The target is the DUF1642 domain-containing protein of Lacticaseibacillus paracasei.

Target sequence: MSEEKLYAVKNDEGLLLLYSEQGAPLWRVWGEMFADKPAAERAAHAENGHVFTVIEEPKKVVLSEKQAGIVEKARVSDIPATYISDHTDAYNCEESLLINAYVNGYTVAKEKKYNVKVPQTQTSYYYKGSDGHVHASDTSGGLDNQFSDYELQQYGLDGERFTKEEVTDDGIH

Starting minibinder sequence: GESEIQAVLIRAEDAVQQGASIEELEAALRELEALIRSKRRELRENPDDEEAAAIYQKYQLGMLLIVVMLRRSIRRLRAAAQ

Co-folded model of the target and the binder:
């Protein structure tokens, strides 16, 4: 099956055209998807909107691992939108992003991880101790020695004086 | 029906846009949540009902986004009252 384009109608305020069951035009945050471009153009003319193309297989939103976890738990919750709203901090864009990901699917960003070398050493690397502080060891393999960008900031390892070495691949796939 | 879903969504979105009271927004939220709950149950119990599934698919994004809009408005009004 070939991919087909879909079309929608927007007004100048960015709202989408929707026809009620009774045929009345409405401008809402959601709207009709048209497979037939001439039909979309006729609706746009009739209602003073403009046609835009919606990619039928849109590039899926990219989520963090935390965000993906929220979406998947929402699937088994009583009201998915309520779950998402309860588990996203007061960012309007994040709630809408996760609602769209819930409905349309998503991909998960592979979070970059780094080993962080102790300045002026050749073999010493930082690791996270169970005491909540960073420590250093020449034999940090097998210790909690991988940091995300967020963790680098939290532990104060994000300055230019630190050499960070990106951890690539768990192995060959 | 489809007209029930549209009526609930239109009232809820209008309440947000017109600056309804917290009580009115909470009532709209409860109504919409009950509708979502009911339609999800209907689809689970009737997996072969293609018409019900198509109607739900048509409105699903709108229903979920309007829940979030209602909750956002309620939060803002509660914060402003403090």
């Amino acid at each position: 099956m070939s991919e087909e384009k879909l079309y929608a109608v927007k007004n100048d305020e960015g709202l989408l055209l929707l026809y009620s069951e009774q045929g009345a035009p409405l401008w809402r945050v959601w709207g009709e998807m048209f497979a037939d471009k001439p039909a979309a153009e006729r609706a746009a003319h009739a209602e003073n909107g403009h046609v835009f193309t919606v990619i039928e297989e849109p590039k899926k939103v990219v989520l963090s691992e935390k965000q993906a976890g929220i979406v998947e738990k929402a699937r088994v919750s009583d009201i998915p939108a309520t779950y998402i709203s309860d588990h996203t901090d007061a960012y309007n864009c994040e709630e809408s992003l996760l609602i769209n990901a819930y409905v349309n699917g998503y991909t998960v960003a592979k979070e970059k991880k780094y080993n962080v070398k102790v300045p002026q050493t050749q073999t010493s690397y930082y690791y996270k101790g169970s005491d909540g502080h960073v420590h250093a060891s020449d034999t940090s393999g097998g210790l909690d020695n991988q940091f995300s960008d967020y963790e680098l900031q939290q532990y104060g390892l994000d300055g230019e004086r630190f050499t960070k070495e990106e951890v690539t691949d768990d192995g060959i796939h | 029906g489809e007209s029930e879903i549209q009526a609930v969504l239109i009232r809820a979105e209008d309440a947000v846009q017109q600056g309804a009271s917290i009580e009115e927004l909470e009532a709209a939220l409860r109504e919409l949540e009950a509708l979502i709950r009911s339609k999800r149950r209907e689809l689970r119990e009737n997996p072969d009902d293609e018409e019900a599934a198509a109607i739900y698919q048509k409105y699903q994004l709108g229903m979920l986004l309007i829940v979030v809009m209602l909750r956002r408005s309620i939060r803002r009004l509660r914060a402003a009252a403090q």

Structures and binding changes alike are computed predictions, not measurements.

Is glutamine in place of the binder's Ile36 predicted to weaken binding? Yes, so the starting design remains the parent sequence, the one each step builds on. Ile36, in helix 2, rests against the target's Ile79, and the variant cannot be placed reliably on the target. A polar amide probably makes a poor partner for that hydrophobic side chain.

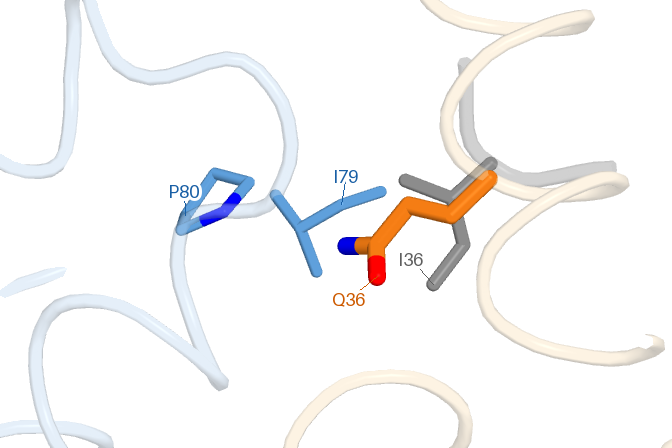
Glutamine in place of Ile36, near target Ile79 and Pro80, with the old side chain gray, the new one orange and target residues blue. Here and below, any dashes link polar atoms that lie close in one sampled model; only those that persist from model to model count as bonds in the text.

Is the predicted effect of serine in place of Gln60 on affinity positive, negative or null? Negative. Gln60, in the binder's helix 3, lies against target Val103. With serine, no dependable binding arrangement emerges, perhaps because the side chain is too short to reach the valine.

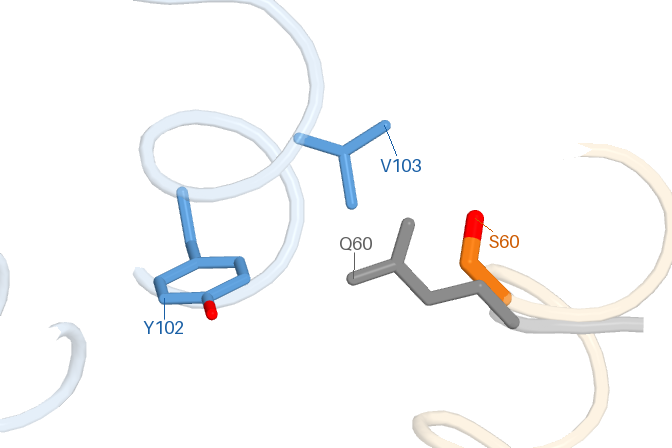
Serine in place of Gln60, near target Tyr102 and Val103.

What does arginine in place of Gln6 do to predicted affinity? It raises it greatly, and this variant becomes the parent sequence. In helix 1, Gln6 touches target Ser20 and hydrogen-bonds to the Glu21 backbone. Arginine instead bonds to the target's Tyr19 backbone, lies against Trp30 and forms a salt bridge with Glu32. Its length and positive charge seem well suited to this aromatic and acidic patch. Binder Ile10 also trades contact with target Arg28 for Leu18.

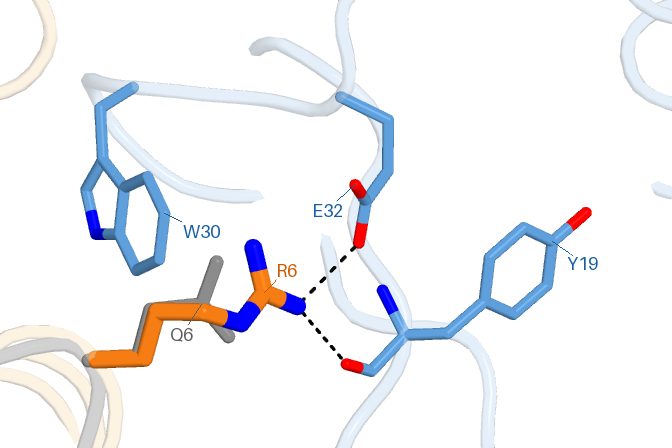
Arginine in place of Gln6, near target Tyr19, Trp30 and Glu32, with the old binder overlaid on the new pose.

With asparagine in place of Gln60, how well is the binder expected to bind? Less well than before. Asparagine keeps the amide but is one carbon shorter, and only grazes target Tyr102 and Val103. Binder Arg40 also loses its hydrogen bond to the target's Asp78 backbone. As with serine, lost reach is a plausible cause.

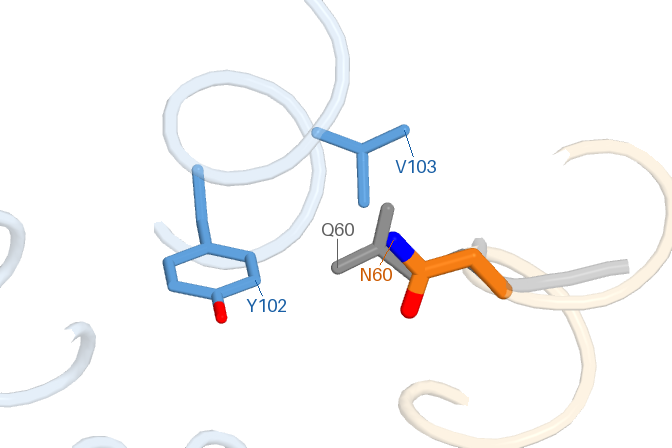
Asparagine in place of Gln60, beside target Tyr102 and Val103.

Do tyrosine in place of Glu13 and phenylalanine in place of Leu65 weaken predicted binding? Yes, by a lot. Glu13, in helix 1, touches target Arg28 and hydrogen-bonds to Trp30 and the Val29 backbone; Leu65, in helix 3, meets target Ser96 and Ile99. The variant's placement is uncertain. Either ring might crowd its site, but this step cannot separate their effects.

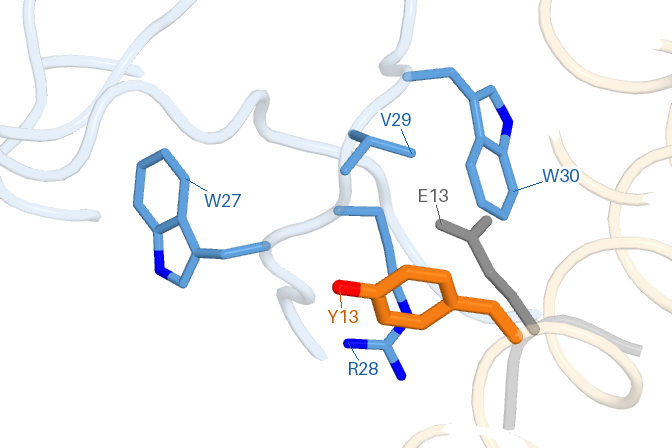
Tyrosine in place of Glu13, near target Trp27, Arg28, Val29 and Trp30.

Is the computed effect of isoleucine in place of Leu43 positive, negative or null? Essentially null, and the parent sequence stays. Neither residue at this helix 2 position makes lasting contact with the target, which fits an uneventful exchange of similar hydrophobic side chains.

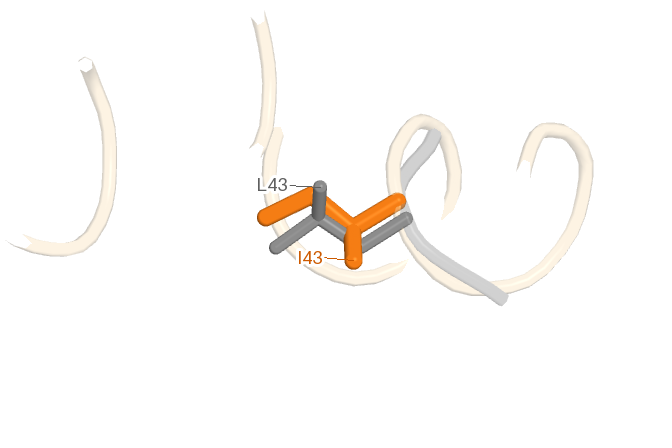
Isoleucine in place of Leu43, with no target residue close enough to show.

What does tyrosine in place of Arg71 do to modelled affinity? It lowers it. From helix 3, Arg71 touches target Thr82, hydrogen-bonds to Ser85 and forms a salt bridge with Asp86. Tyrosine touches all three and hydrogen-bonds to Asp86, while binder Val68 gains contact with target Ala81. These contacts apparently cannot replace the charge pair and the bond to serine.

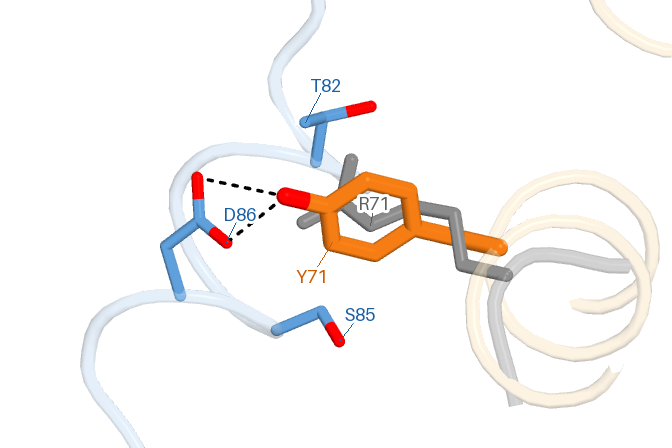
Tyrosine in place of Arg71, beside target Thr82, Ser85 and Asp86.

With methionine in place of Leu9 and phenylalanine in place of Leu64, how well is the binder expected to bind? Better than before, and both mutations enter the parent sequence. Met9, in helix 1, keeps leucine's contact with target Trp30. Phe64, in helix 3, retains target Ala81, Ile99 and Tyr102 and adds Pro80. Elsewhere, binder Ile10 reaches target Trp30 and binder Arg40 bonds to target Tyr102, while binder Arg71 leaves target Thr82. The ring may fill its hydrophobic site more fully, though neither mutation is tested alone.

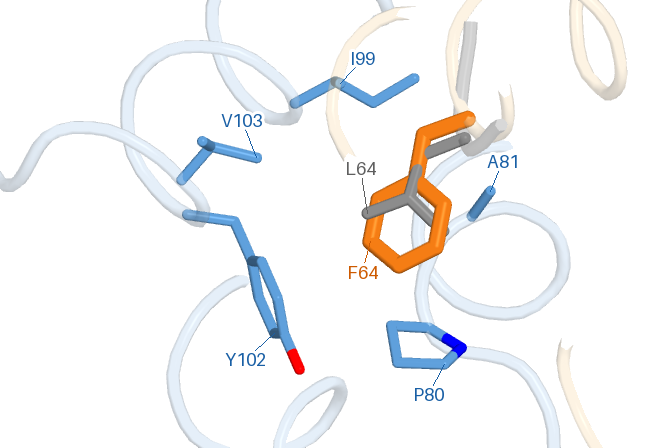
Phenylalanine in place of Leu64, among target Pro80, Ala81, Ile99, Tyr102 and Val103.

Does lysine in place of the binder's Arg75 weaken predicted binding? No, it is about equivalent, and arginine stays. This helix 3 arginine hydrogen-bonds to target Ser85, touches Ala90 and pairs with Glu95, whereas lysine merely brushes Ser85. The contacts do not explain why the loss costs so little.

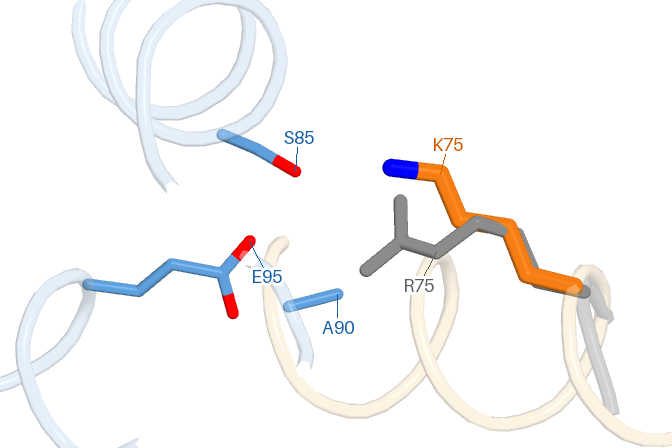
Lysine in place of binder Arg75, near target Ser85, Ala90 and Glu95.

Is the predicted effect of lysine in place of Arg44 positive, negative or null? Roughly null, so the parent sequence is unchanged. The mutation preserves a positive charge in helix 2, and in this design neither side chain engages the target consistently.

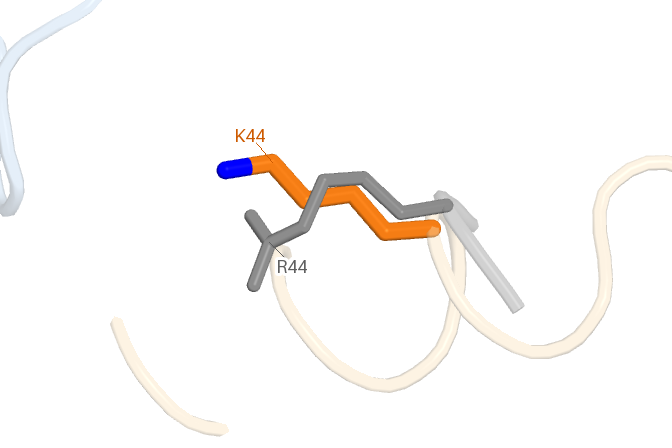
Lysine in place of Arg44, with no target residue near enough to draw.

What do alanine in place of Glu13 and glutamine in place of Tyr59 do to computed affinity? They lower it sharply. Alanine gives up a salt bridge with target Arg28 and the hydrogen bonds to Val29 and Trp30. In helix 3, glutamine loses tyrosine's contact with that same tryptophan. Binder Arg6 and Ile10 also let go of it, and Arg6 loses its bond to target Tyr19. The whole patch seems to loosen, though either mutation could be responsible.

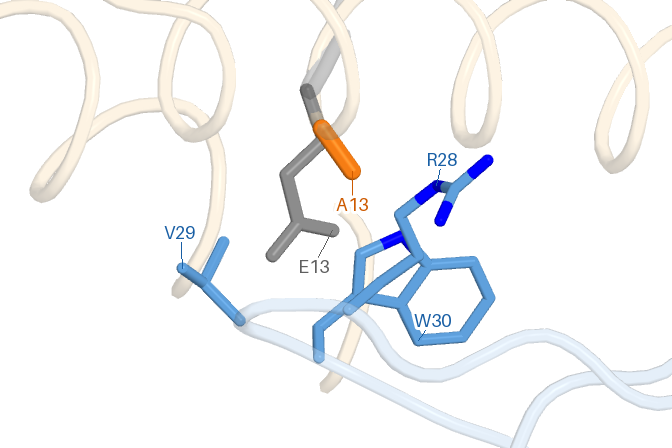
Alanine in place of Glu13, near target Arg28, Val29 and Trp30.

With leucine in place of Arg40, how well is the binder expected to bind? Better than before, and leucine joins the parent sequence. Arg40, in helix 2, touches target Pro80 and hydrogen-bonds to Tyr102 and the backbone of target Arg75 and Ser77. Leucine keeps only the proline contact, but binder Arg44 takes over both backbone bonds. This division of labor may explain the gain, even though binder Ile36 loses target Ile79 and binder Arg37 loses its packing and salt bridge with target Asp78.

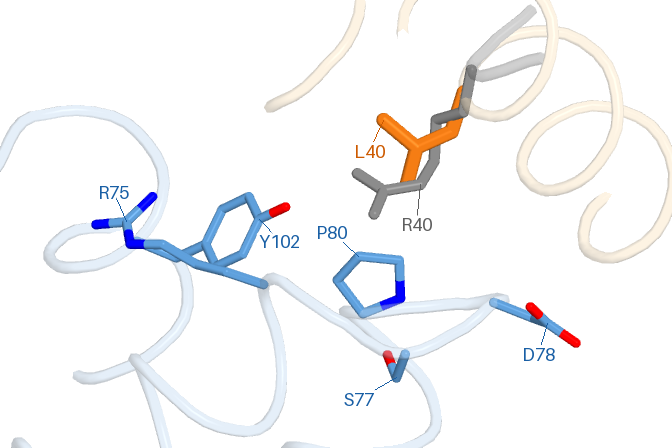
Leucine in place of Arg40, near target Arg75, Ser77, Asp78, Pro80 and Tyr102.

Are valine in place of Phe64 and isoleucine in place of Arg72 predicted to weaken binding? Yes, greatly. The smaller valine keeps target Ala81 and Ile99 but misses Pro80 and Tyr102. Further along helix 3, isoleucine forfeits arginine's salt bridge with target Glu95 and its bond to the Asn92 backbone. Binder Gln60 also loses target Val103, while binder Leu65 gains target Val29. Lost bulk and lost charge may both matter.

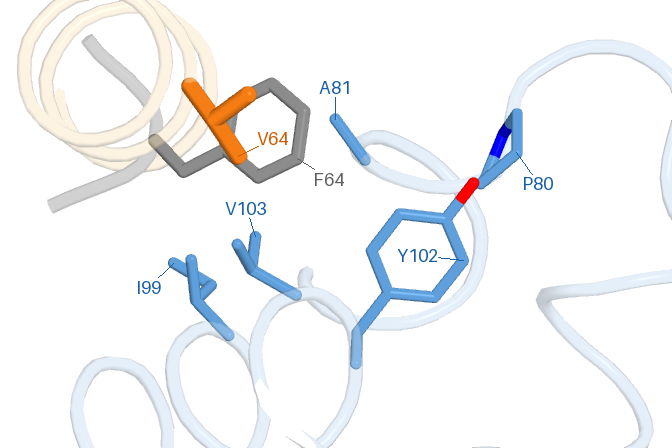
Valine in place of Phe64, among target Pro80, Ala81, Ile99, Tyr102 and Val103.

Is the modelled effect of arginine in place of Gln17 positive, negative or null? About null, and glutamine stays. Gln17, in helix 1, lies against target Arg28 and hydrogen-bonds to it and to the Trp27 backbone. Arginine touches target Leu15 and Arg28, but drops those bonds and brings two positive charges together. The added packing may offset these costs.

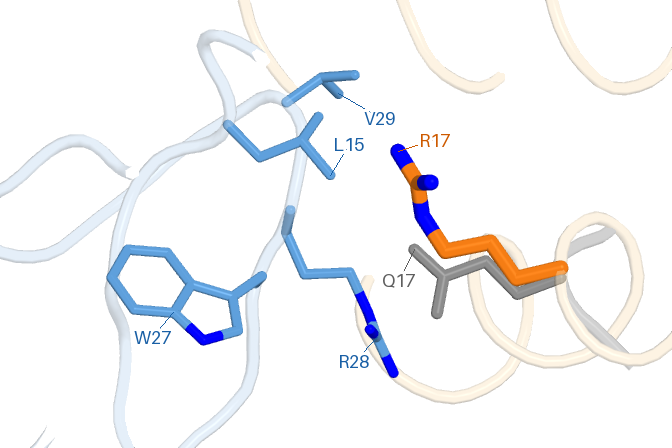
Arginine in place of Gln17, near target Leu15, Trp27, Arg28 and Val29.

What do valine in place of Glu13 and alanine in place of Val67 do to predicted affinity? They lower it steeply, leaving no trustworthy model of the complex. Valine's side chain cannot reproduce glutamate's polar bonds to target Arg28, Val29 and Trp30, and alanine offers less surface where helix 3 meets target Ala81. Every replacement of Glu13 so far accompanies a large drop, but always alongside another mutation.

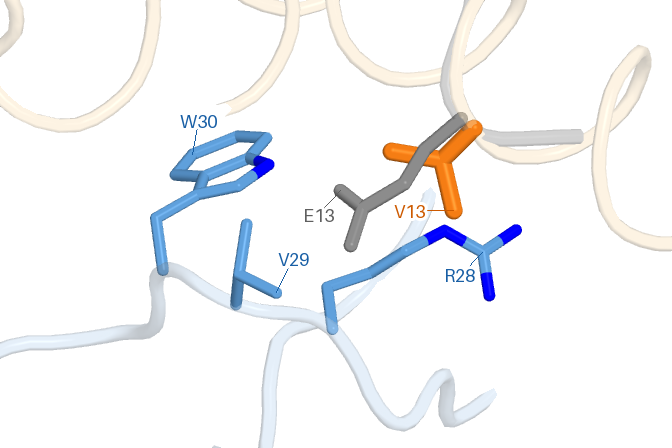
Valine in place of Glu13, near target Arg28, Val29 and Trp30, with the variant overlaid on the earlier design's pose.

With lysine in place of Arg44 and tyrosine in place of the binder's Arg75, how well is the binder expected to bind? Less well than before. Lysine loses the backbone bonds to target Arg75 and Ser77. Tyrosine exchanges a salt bridge with target Glu95 for packing and a hydrogen bond with Tyr91. The same lysine is harmless before Arg44 acquires its bonds, so its cost may depend on context, although the tyrosine could also account for the decline.

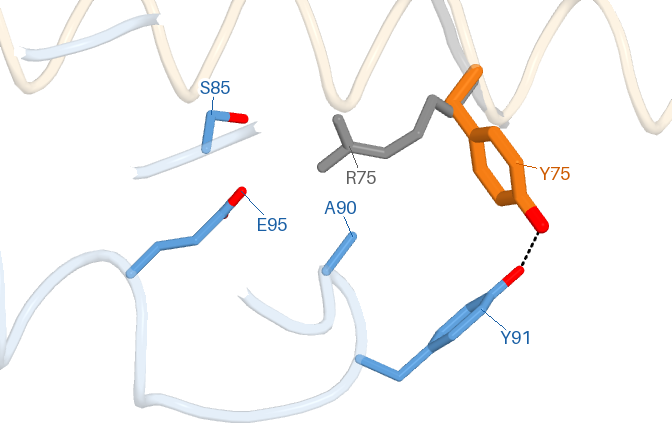
Tyrosine in place of binder Arg75, near target Ser85, Ala90, Tyr91 and Glu95.

Do aspartate in place of Ile10 and histidine in place of Phe64 weaken computed binding? Yes, severely. In helix 1, aspartate gains a salt bridge with target Arg28 but abandons Leu18, Leu26 and Trp30. Histidine touches the same target residues as phenylalanine, with a more polar ring. Among other shifts, binder Glu13 loses its bond to target Trp30. Both mutations put polar groups against largely hydrophobic surfaces, which may explain their joint cost.

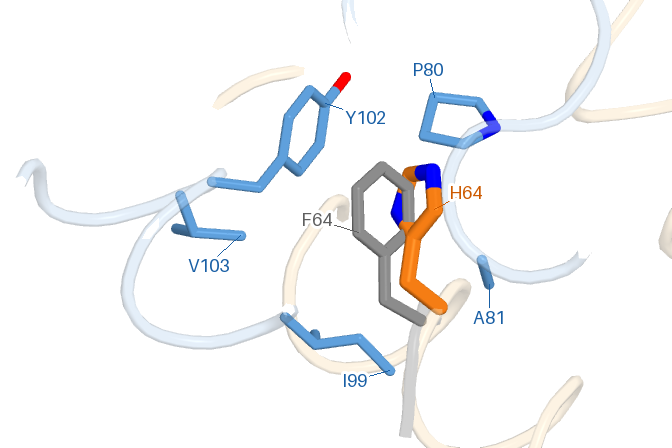
Histidine in place of Phe64, among target Pro80, Ala81, Ile99, Tyr102 and Val103.

Is the predicted effect of glutamine in place of Glu33 positive, negative or null? Negative. At this helix 2 position, both residues lean on target Ile79 and hydrogen-bond to Thr82. The mutation removes a negative charge, but the unchanged contacts offer no explanation for the decline.

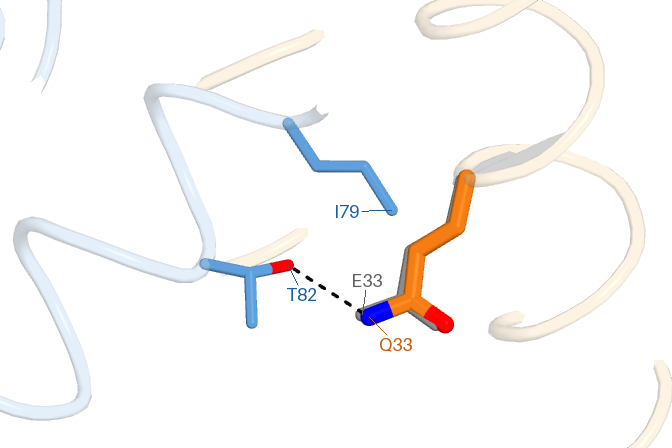
Glutamine in place of Glu33, beside target Ile79 and Thr82.

The best design overall carries arginine in place of Gln6, methionine in place of Leu9, leucine in place of Arg40 and phenylalanine in place of Leu64. It is predicted to bind far better than the starting design, and its interface is modelled with confidence.

Final sequence: GESEIRAVMIRAEDAVQQGASIEELEAALRELEALIRSKLRELRENPDDEEAAAIYQKYQLGMFLIVVMLRRSIRRLRAAAQ

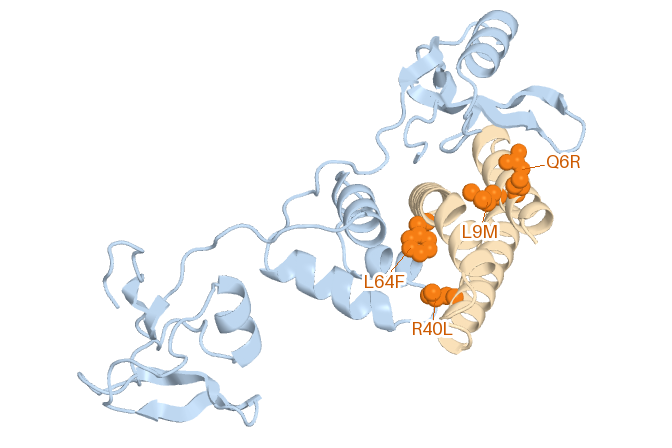
The final complex, with the target pale blue, the binder pale orange and side chains that differ from the start as orange spheres.

Against this target, the predictions favor hydrophobic contacts bordered by long, charged side chains. Around the target's Trp30, they favor arginine at binder position 6, reaching target Glu32, with nonpolar residues at 9 and 10 and an aromatic one at 59. Glutamate at 13 appears to secure the target's stretch from Arg28 to Trp30. Of these, only Arg6 is supported by a mutation made alone.

Around the target's Ile79, Pro80, Ile99 and Val103, the predictions favor hydrophobic residues at binder positions 36 and 40, glutamate at 33, glutamine's reach at 60 and, on evidence from paired mutations, a large nonpolar ring at 64. With leucine at 40, arginine at 44 supplies bonds to the target's backbone. Arginine at 71, and probably at 72, suits the target's acidic Asp86 and Glu95, while binder positions 17, 43 and 75 each tolerate the single mutation tried there.

The predictions argue against shortening side chains that pack on the target, placing polar groups on its hydrophobic patches, and trading a salt bridge for an aromatic contact.